# Nanobody mutations against a Ryr domain-containing protein from Flavobacterium

The target is the Ryanodine receptor Ryr domain-containing protein from Flavobacterium, possibly just one domain of it.

Target sequence: MKKEEIKNYIENQNEIIELVSEQVHNHWMIWAKELLQSEPNISIERRTRWKDECFMDYKDLSEEMKNLDRKFATEIVKTIFKK

Starting nanobody: QVQLQESGGGLVQAGGSLRLSCAASGGTFSFGAMGWFRQAPGKEREFVAASRWSDGSTYYADSVRGRFTISRDNAKNTVYLEMNSLKPEDTAVYYCAAEIGDIYPLSSSFLFDFWGQGTQVTVSS

Computed backbone of the complex, before any changes:
């Protein structure tokens, strides 16, 4: 396989991982917001961390937060491509 | 809403034993951990023991290691604290605590979200 073909393959996988990561994050936000409504006594520390670090669009997340989503997205992509 | 209910506290002589229980009810989600803290008069609340639900691993404060044993019953959302070789310095209000089961955790340690009202343990000399 030529170097350019390997580079294109890797870039496509990274783009797919980012797209899946965004959807993982969007789904998590739905779950988290419902949890906060159903459990008003959840710790202030949890609410603060979620508000400050997680309740924003995927593109605005820190790299640390994006990497948490990428872990799930990588496993999903592996399942799809059976790697 | 999640509620945590402790039981099993009381008065015991030094060298004695007690078993605390904590039952969780009212939630519709899984916990990531449950554990115990204690607070003596005039002191800050301190960690005693915790059990991680995913793999059953256990954690203890150095002051209780070897004397206390945490265990759990996942079917009942219940955690237990077996306290042996009790000392007067173990006298405190013992609080049950629970951490939500986040599907991708954002912390490397425990973050307890829910707390019980506490049960008094008094160890006489």
């Amino acid at each position: 396989m030529k170097k350019e073909e390997i580079k294109n393959y890797i870039e496509n996988q990274n783009e797919i991982i980012e797209l899946v990561s965004e959807q993982v994050h969007n789904h998590w936000m739905i779950w988290a917001k419902e949890l906060l409504q159903s459990e008003p006594n959840i710790s202030i520390e949890r609410r603060t961390r979620w508000k400050d670090e997680c309740f924003m669009d995927y593109k605005d997340l820190s790299e640390e937060m994006k990497n948490l989503d990428r872990k799930f997205a990588t496993e999903i992509v592996k399942t799809i491509f059976k790697k | 809403q999640v509620q945590l209910q402790e039981s099993g506290g009381g008065l015991v002589q030094a060298g004695g034993s007690l078993r605390l229980s904590c039952a969780a009810s009212g939630g519709t989600f899984s916990f990531g951990a449950m554990g115990w803290f204690r607070q003596a008069p005039g002191k800050e609340r301190e960690f005693v023991a915790a059990s991680r639900w995913s793999d059953g691993s256990t954690y203890y404060a150095d002051s209780v290691r070897g004397r206390f044993t945490i265990s759990r019953d996942n079917a009942k959302n219940t955690v237990y604290l077996e306290m042996n070789s009790l000392k007067p310095e173990d006298t405190a209000v013992y609080y049950c605590a629970a951490e939500i089961g986040d599907i991708y955790p954002l912390s490397s340690s425990f973050l307890f979200d829910f707390w019980g009202q506490g049960t008094q343990v008094t160890v006489s000399s």

Everything below, structures and outcomes alike, is a structure prediction model's opinion of the interface, not a lab measurement. Residue numbers simply count along each chain as shown, not by an antibody numbering scheme.

## 1. F29Y + E99R + P105S

The starting design is the current lead here. Its Phe29, in CDR1, packs against Leu35 of the target. Glu99 and Pro105 are both in CDR3: Glu99 forms a salt bridge with the target's Arg46, while Pro105 only grazes Leu68.

Per the modelling, F29Y + E99R + P105S appears to compromise binding, and by a large margin. The lead stays as it was. The model can't place any of the three new side chains with confidence, so there are no new contacts to read. One plausible contributor is charge, since E99R swaps a partner of Arg46 for another positive residue. With three mutations at once, though, the blame can't be assigned.

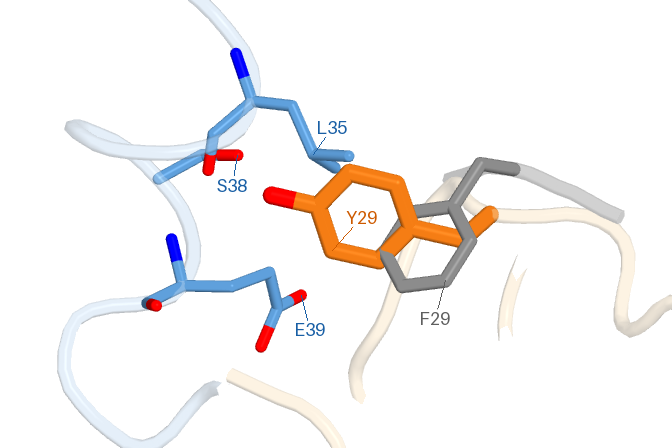
Close-up of F29Y, with the mutant laid onto the earlier design's pose; old side chain gray, new one orange, target residues Leu35, Ser38 and Glu39 blue. The close-ups each come from a single predicted structure, whose polar contacts are dashed; only those that persist from model to model count as bonds in the text.

## 2. G101P + I103P

Both positions are in CDR3. Gly101 makes slight contact with the target's Trp31, and Ile103 packs against Trp28.

The binder bearing G101P + I103P is predicted to stick to the target better than the current lead, so both prolines are carried forward. Pro101 now brushes Trp50 as well as Trp31, and Pro103 still rests on Trp28. That is little change in contact for a plain gain. Proline is more rigid than glycine or isoleucine, so a stiffer loop may be part of the answer, but the contacts don't prove it, and the two mutations aren't separated.

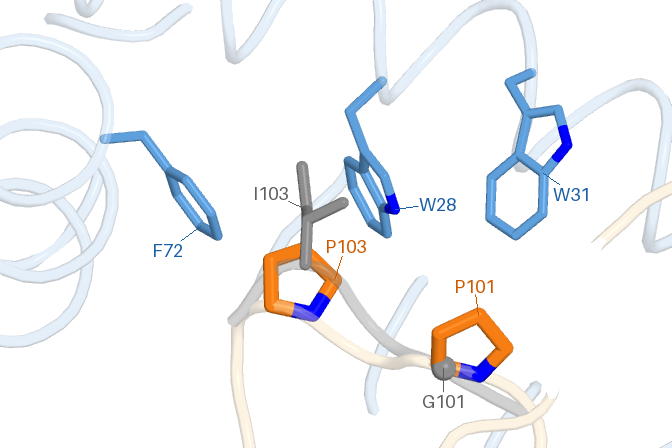
Close-up of I103P and G101P, with the old binder laid onto the new pose, alongside target residues Trp28, Trp31 and Phe72.

## 3. P103K + L111T

Pro103 of the lead sits against the target's Trp28. Leu111, near the end of CDR3, packs on Glu45 and Arg46, and its backbone hydrogen-bonds to Arg46.

The P103K + L111T mutant is built from the current lead. Toward the target, it is the weaker binder by prediction, and the lead is unchanged. Lys103 actually looks busy: it packs on Val24 and Trp28 and forms a salt bridge with Asp69. Thr111 keeps the backbone hydrogen bond but loses the side-chain packing, and the binder's Tyr104 loses its packing on His25. Probably the smaller, more polar threonine costs more than the new salt bridge returns, though the pair can't be untangled.

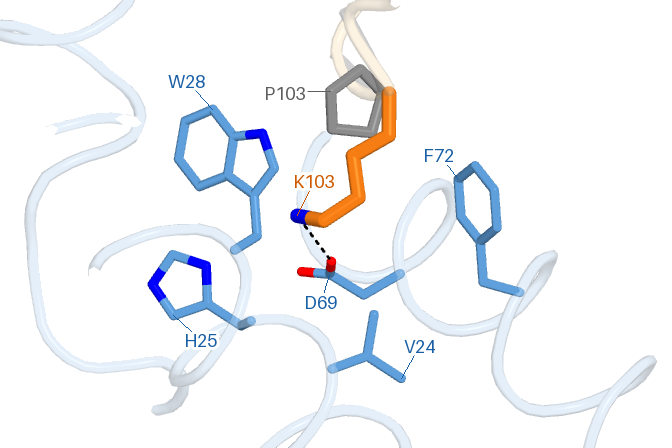
Close-up of P103K, with target residues Val24, His25, Trp28, Asp69 and Phe72.

## 4. E99R + L106V

Glu99 is again the salt-bridge partner of the target's Arg46. Leu106, also in CDR3, packs on Arg49.

So here's the deal with the E99R + L106V mutant: it is predicted to bind the target worse, and the lead stays put. Arg99 packs on Arg46 despite carrying the same charge, and Val106 only skims Arg49. Elsewhere, the binder's Phe29 lets go of Trp31 and Tyr104 lets go of His25. Like charges side by side are a likely problem, but the smaller valine may share the cost.

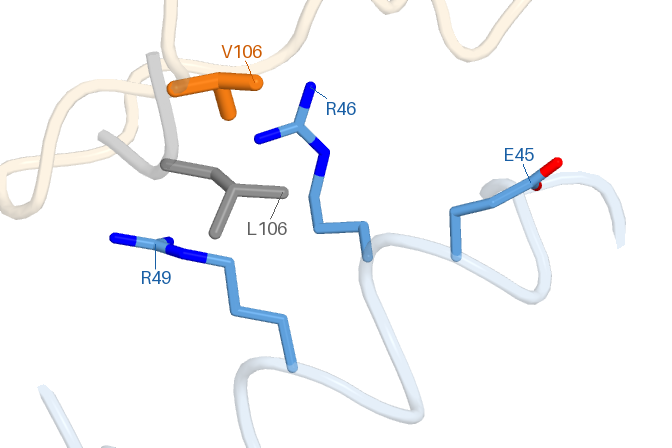
Close-up of L106V, with target residues Glu45, Arg46 and Arg49.

## 5. Y104L

This one is a single mutation in the middle of CDR3. Tyr104 hydrogen-bonds to the target's His25 and Asp69, and packs on those two plus Trp28, Cys54, Met65 and Leu68. Its backbone also hydrogen-bonds to Arg49.

It seems that the Y104L mutant binds the target far less strongly than the current lead, as the model sees it. It is not carried forward. Leu104 keeps the backbone hydrogen bond and packs on Arg49, Met65 and Leu68, but the contacts with His25, Trp28, Cys54 and Asp69 are gone. The likely reason is that leucine has neither the aromatic ring nor the hydroxyl group of tyrosine.

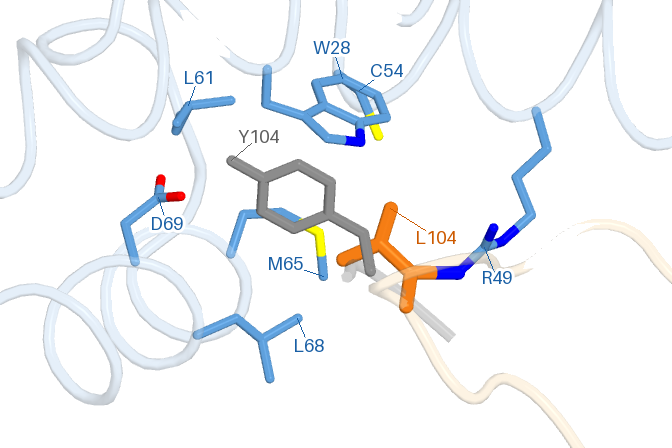
Close-up of Y104L, with target residues Trp28, Arg49, Cys54, Leu61, Met65, Leu68 and Asp69.

## 6. P105D

Pro105 is next door in CDR3 and makes only light contact with the target's Arg49 and Leu68.

Modelling suggests that, upon P105D, the binder gains affinity for the target. Asp105 becomes part of the lead. It still touches Arg49 only lightly, with no salt bridge drawn. Around it, the binder's Leu106 moves its packing from Arg49 to Leu68, and Tyr104 stops packing on His25 while keeping its hydrogen bond there. A negative charge near a positive arginine is a reasonable explanation.

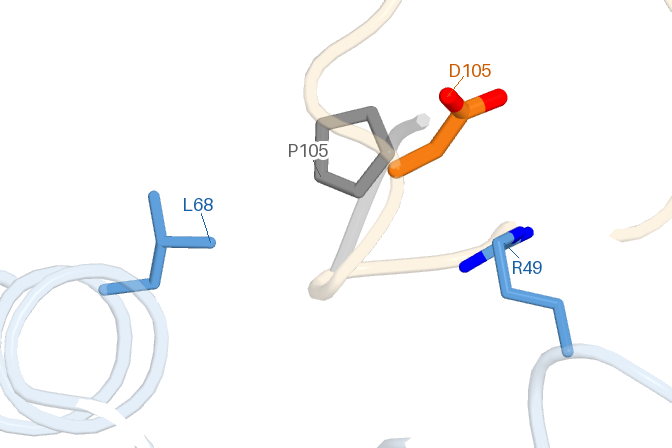
Close-up of P105D, with target residues Arg49 and Leu68.

## 7. Y104F

Back to Tyr104, which in the current lead hydrogen-bonds to His25 and Asp69 and packs on Trp28, Cys54, Met65 and Asp69, with its backbone bonded to Arg49. Phenylalanine is the same ring without the hydroxyl.

Per the modelling, Y104F appears to compromise binding, so tyrosine stays. Phe104 keeps all of that packing, adds His25 and Leu68, and holds the backbone hydrogen bond. What disappears is the pair of side-chain hydrogen bonds. Because this is a lone mutation, the inference is fairly clean: the hydroxyl matters, and extra packing doesn't replace it.

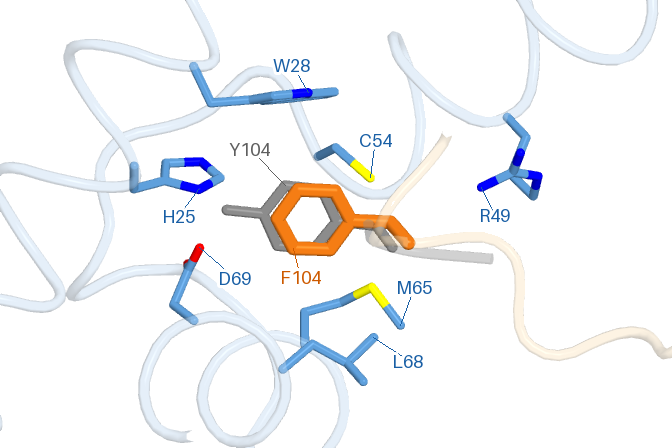
Close-up of Y104F, with target residues His25, Trp28, Arg49, Cys54, Met65, Leu68 and Asp69.

## 8. P103L + Y104Q

Pro103 still leans on the target's Trp28, and Tyr104 has the contacts just described.

The binder bearing P103L + Y104Q is predicted to stick to the target much worse than the current lead, which remains in place. Leu103 leaves Trp28 and barely meets Leu68 and Phe72. Gln104 holds on to Trp28, the Asp69 hydrogen bond and the backbone bond to Arg49, but loses the rest. Gln1, Val2 and Phe29 of the binder also shed contacts. Glutamine is polar but not aromatic, which probably hurts, though P103L may contribute.

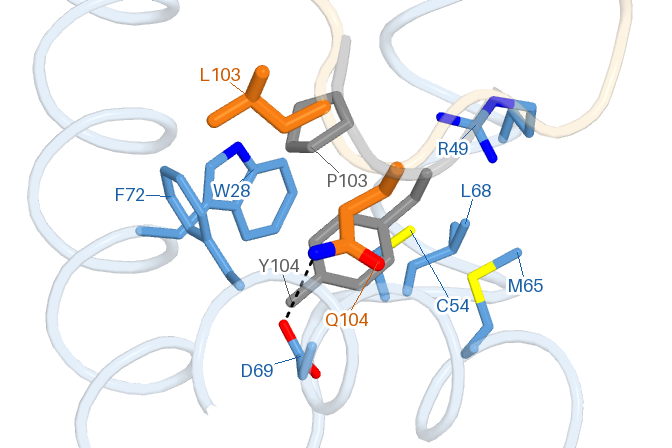
Close-up of Y104Q and P103L, with target residues Trp28, Arg49, Cys54, Met65, Leu68, Asp69 and Phe72.

## 9. L106N

Leu106 now packs on the target's Glu64, Met65 and Leu68.

The L106N mutant is built from the current lead. Toward the target, it is predicted to be neither clearly stronger nor clearly weaker, and it isn't carried forward. Asn106 hydrogen-bonds to Glu64 and still packs on Leu68, but drops Met65. It looks like an even trade, greasy contact for a polar one.

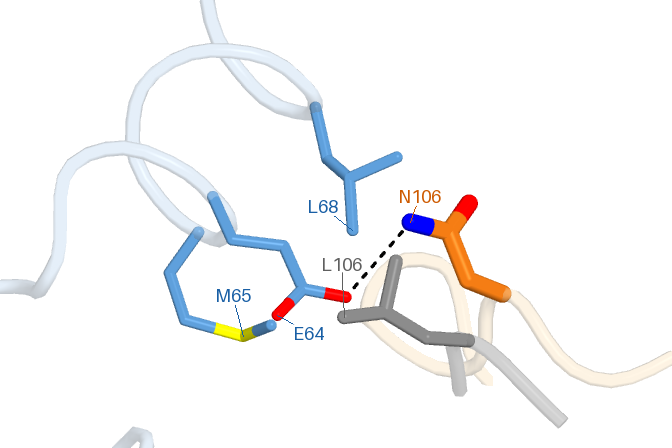
Close-up of L106N, with target residues Glu64, Met65 and Leu68.

## 10. D102S + P103K + L111T

Asp102, in CDR3, forms salt bridges with the target's Arg46 and Arg49, and it hydrogen-bonds to and packs on Trp50. Pro103 covers Trp28. Leu111 packs on Ser43, Glu45 and Arg46, with its backbone bond to Arg46.

So here's the deal with the D102S + P103K + L111T mutant: it is predicted to bind the target far worse, and the lead holds. Ser102 merely grazes Arg46 and Trp50. Lys103 packs on Trp28 and Phe72 and reaches Asp69 with a salt bridge, and Thr111 gains a hydrogen bond to Arg49. The binder's Tyr104 loses its backbone bond to Arg49. Serine has no charge to offer two arginines, a likely part of the loss, but not one isolated here.

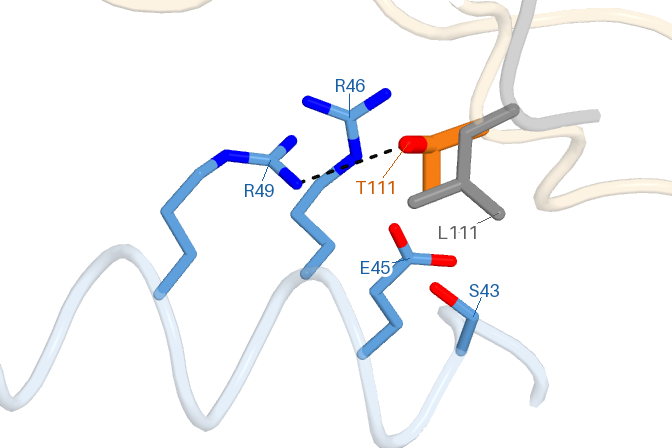
Close-up of L111T, with target residues Ser43, Glu45, Arg46 and Arg49.

## 11. D102F + Y104W + D105T

This mutant replaces Asp102, with its two salt bridges, and Tyr104, with its hydrogen bonds to His25 and Asp69. It also replaces Asp105, which lightly touches Arg49.

It seems that the D102F + Y104W + D105T mutant binds the target far less strongly than the current lead, at least in the prediction. Nothing is carried forward. None of the new side chains gets a trustworthy position, so there are no contacts to interpret. Removing two negative charges near the target's arginines could well contribute.

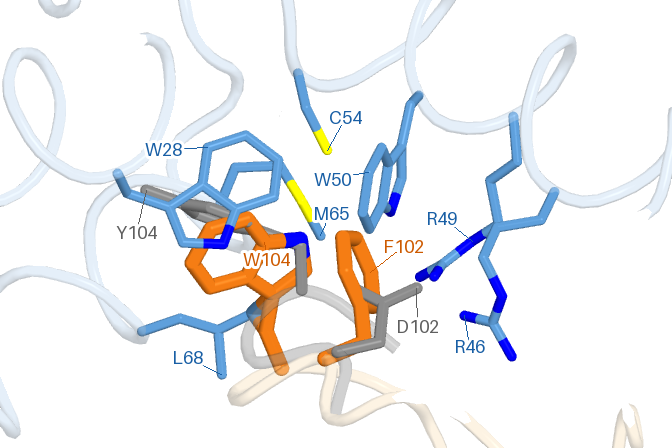
Close-up of Y104W and D102F, with target residues Trp28, Arg46, Arg49, Trp50, Cys54, Met65 and Leu68.

## 12. I100Y + D105N

Ile100, in CDR3, packs on the target's Leu35, Ile42, Arg46 and Trp50. Asp105 is the light neighbour of Arg49.

Modelling suggests that, upon I100Y + D105N, the binder loses a great deal of affinity for the target. The lead is kept. Tyr100 stays on Leu35 and Ile42 but loses Arg46 and Trp50, and Asn105 touches Arg49 as lightly as before. Phe114 gains Asn41, while Gln1 loses its packing on Glu39 and Pro40, and Val2 its backbone bond to Glu39. Tyrosine may be too bulky for this spot, but the lost charge at 105 is mixed in.

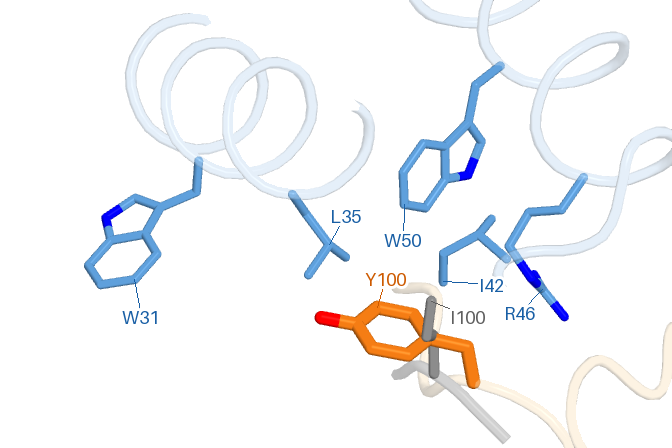
Close-up of I100Y, with target residues Trp31, Leu35, Ile42, Arg46 and Trp50.

## 13. G26D

Gly26 is in CDR1, and its only contact is a faint one with the target's Glu39.

Per the modelling, G26D appears to be neutral, and the lead keeps its glycine. Asp26 ends up near Glu39, negative beside negative. That would normally be unwelcome, yet no clear cost shows up, perhaps because the contact is so slight to begin with.

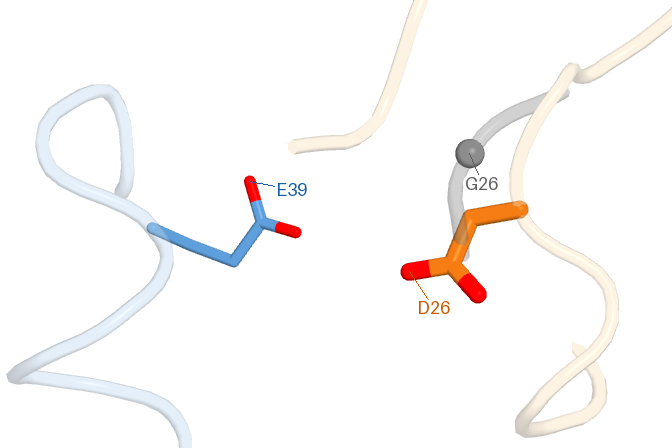
Close-up of G26D, with target residue Glu39.

## 14. Y104W + D105N

Tyr104 brings its hydrogen bonds to His25 and Asp69, its packing and its backbone bond to Arg49. Asp105 brings a negative charge near Arg49.

The binder bearing Y104W + D105N is predicted to stick to the target far worse than the current lead, so neither mutation is kept. Trp104 packs widely, on His25, Trp28, Cys54, Met65, Leu68 and Asp69, and the backbone bond survives. The side-chain hydrogen bonds don't. Asn105 still touches Arg49 lightly, without the charge. Losing those polar features is the likeliest cause, in unknown proportions.

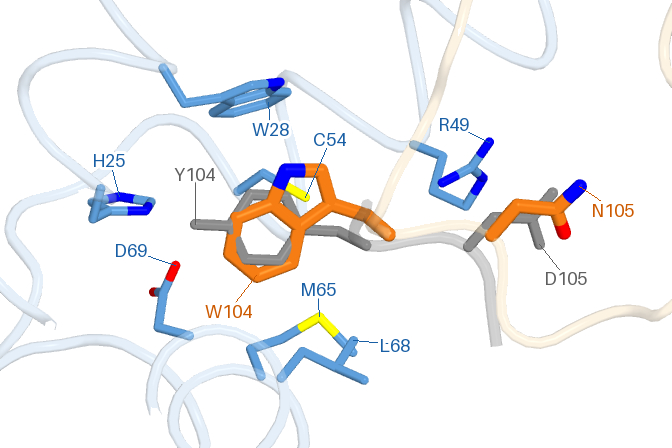
Close-up of Y104W and D105N, with target residues His25, Trp28, Arg49, Cys54, Met65, Leu68 and Asp69.

## 15. E99V + P101Q + P103F

In the current lead, Glu99 only lightly touches the target's Arg46, Pro101 does the same with Trp31 and Trp50, and Pro103 packs on Trp28.

The E99V + P101Q + P103F mutant is built from the current lead. Toward the target, it is by far the weaker binder in the prediction, and the lead stands. The model gives no reliable placement for any of the three replacements. Both loop prolines and a negative charge vanish together, so the contacts can't say which loss matters most.

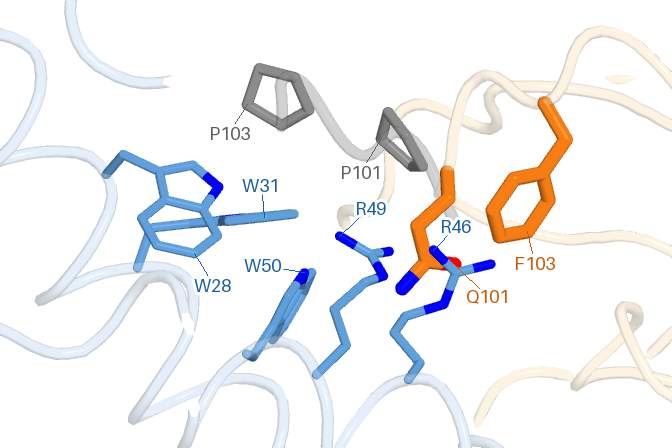
Close-up of P103F and P101Q, with the mutant laid onto the earlier design's pose, alongside target residues Trp28, Trp31, Arg46, Arg49 and Trp50.

## 16. P103L + D105S + L111I

Pro103 packs on the target's Trp28, Asp105 grazes Arg49, and Leu111 packs on Ser43, Glu45 and Arg46 with its backbone bonded to Arg46.

So here's the deal with the P103L + D105S + L111I mutant: it is predicted to bind the target worse, and the lead doesn't change. Leu103 remains on Trp28, Ser105 grazes Arg49 and Leu68, and Ile111 loses only Ser43. Contacts this similar don't really explain the drop. The missing negative charge at 105 is one candidate.

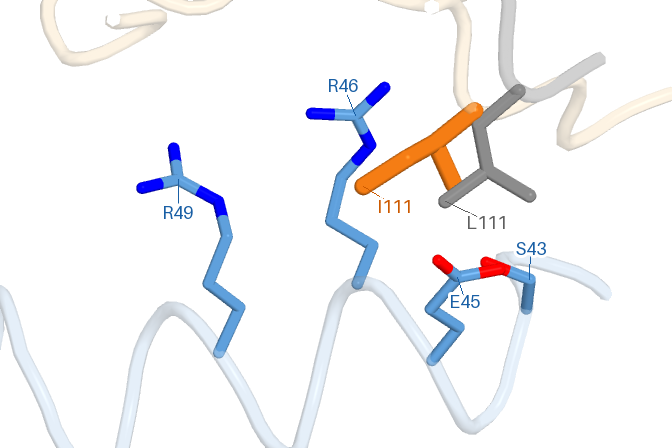
Close-up of L111I, with target residues Ser43, Glu45, Arg46 and Arg49.

## 17. E99A + F114Y

Glu99 lightly touches the target's Arg46. Phe114, at the far end of CDR3, packs on Glu39 and Ile42.

It seems that the E99A + F114Y mutant binds the target less strongly than the current lead, going by the model. Both original residues stay. Ala99 still grazes Arg46. Tyr114 gains a hydrogen bond to Glu39 and packs on Asn41, but leaves Ile42. Phe29 picks up Glu39, while Gln1 loses Glu39 and Pro40, and Val2 loses its backbone bond to Glu39. The more polar tyrosine may suit greasy Ile42 less well, though E99A clouds the picture.

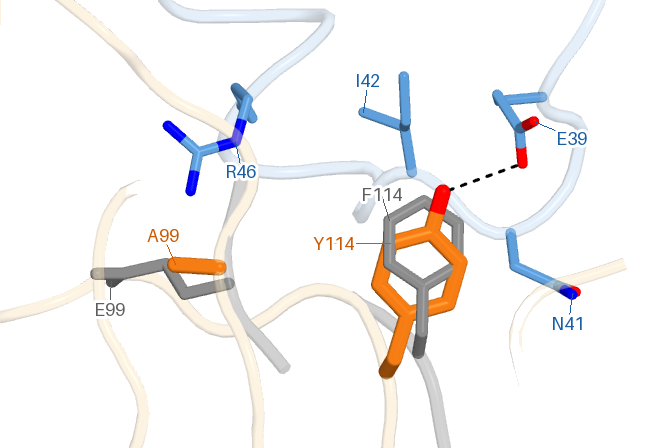
Close-up of F114Y and E99A, with target residues Glu39, Asn41, Ile42 and Arg46.

## 18. F29M + I100V + L106N

Phe29 packs on the target's Trp31 and Leu35. Ile100 covers Leu35, Ile42, Arg46 and Trp50, and Leu106 packs on Glu64, Met65 and Leu68.

Modelling suggests that, upon F29M + I100V + L106N, the binder gains affinity for the target, and all three mutations enter the lead. Met29 keeps Leu35 but not Trp31, Val100 keeps all four of its partners, and Asn106 hydrogen-bonds to Glu64. On paper that is slightly less packing, so the contacts don't explain the gain. L106N alone looked neutral earlier, which hints that the other two, or the combination, matter more.

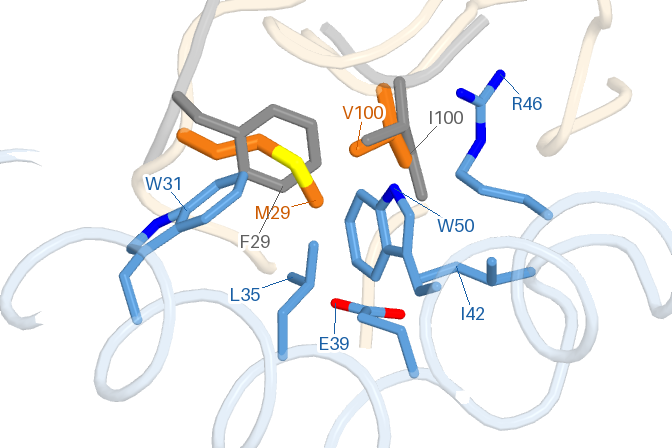
Close-up of I100V and F29M, with target residues Trp31, Leu35, Glu39, Ile42, Arg46 and Trp50.

## The final design

The last lead is the overall best, predicted to bind far better than the starting design. It carries F29M, I100V, G101P, I103P, P105D and L106N.

Final nanobody: QVQLQESGGGLVQAGGSLRLSCAASGGTMSFGAMGWFRQAPGKEREFVAASRWSDGSTYYADSVRGRFTISRDNAKNTVYLEMNSLKPEDTAVYYCAAEVPDPYDNSSSFLFDFWGQGTQVTVSS

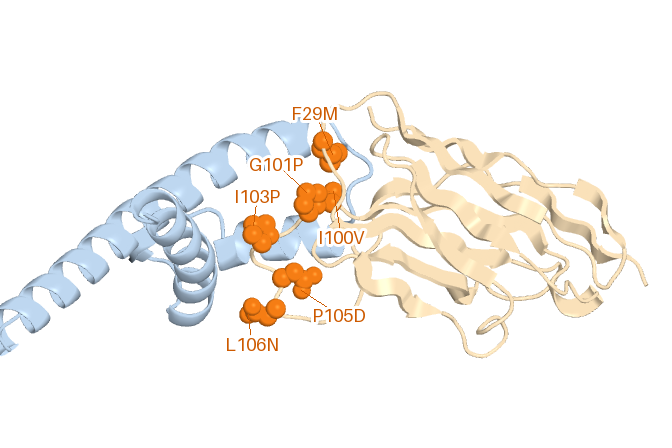
The whole final complex, target pale blue and binder pale orange, with the side chains that differ from the start shown as orange spheres.

## What this target wants from a binder

The predictions favor a CDR3 that does most of the work, and Tyr104 is its best-supported position. It wants an aromatic ring and a hydroxyl together: leucine and phenylalanine each lose out on their own, and glutamine and tryptophan appear only in mutants that do much worse.

Around the target's Arg46 and Arg49, the predictions favor negative charge. Asp102 makes salt bridges to both, and both mutants that replace it fall far behind, though always with companions. Asp105 helps on its own, and every mutant that removes it does worse, again in company. Asp113 also pairs with Arg46, but is never tested. At 99, avoid arginine. Alanine and valine don't appear in any improved mutant either, so glutamate is the cautious choice.

The greasy positions want fitted side chains, not simply bigger ones. Valine at 100 is compatible with a gain, while tyrosine there comes with a large loss. Leu111 and Phe114 are best left alone on present evidence, since every mutant that changes them looks weaker. Proline at 101 and 103 arrives with a gain, and later replacements all sit in weaker mutants, even when lysine at 103 finds a salt bridge.

Some positions are more forgiving. Asparagine at 106 is about as good as leucine, and position 26 tolerates aspartate. Methionine at 29 is acceptable within the final combination, but its own effect is unknown.

The broad lesson is that counting contacts isn't enough: here the predictions favor keeping the right charge and the right hydroxyl over adding more surface.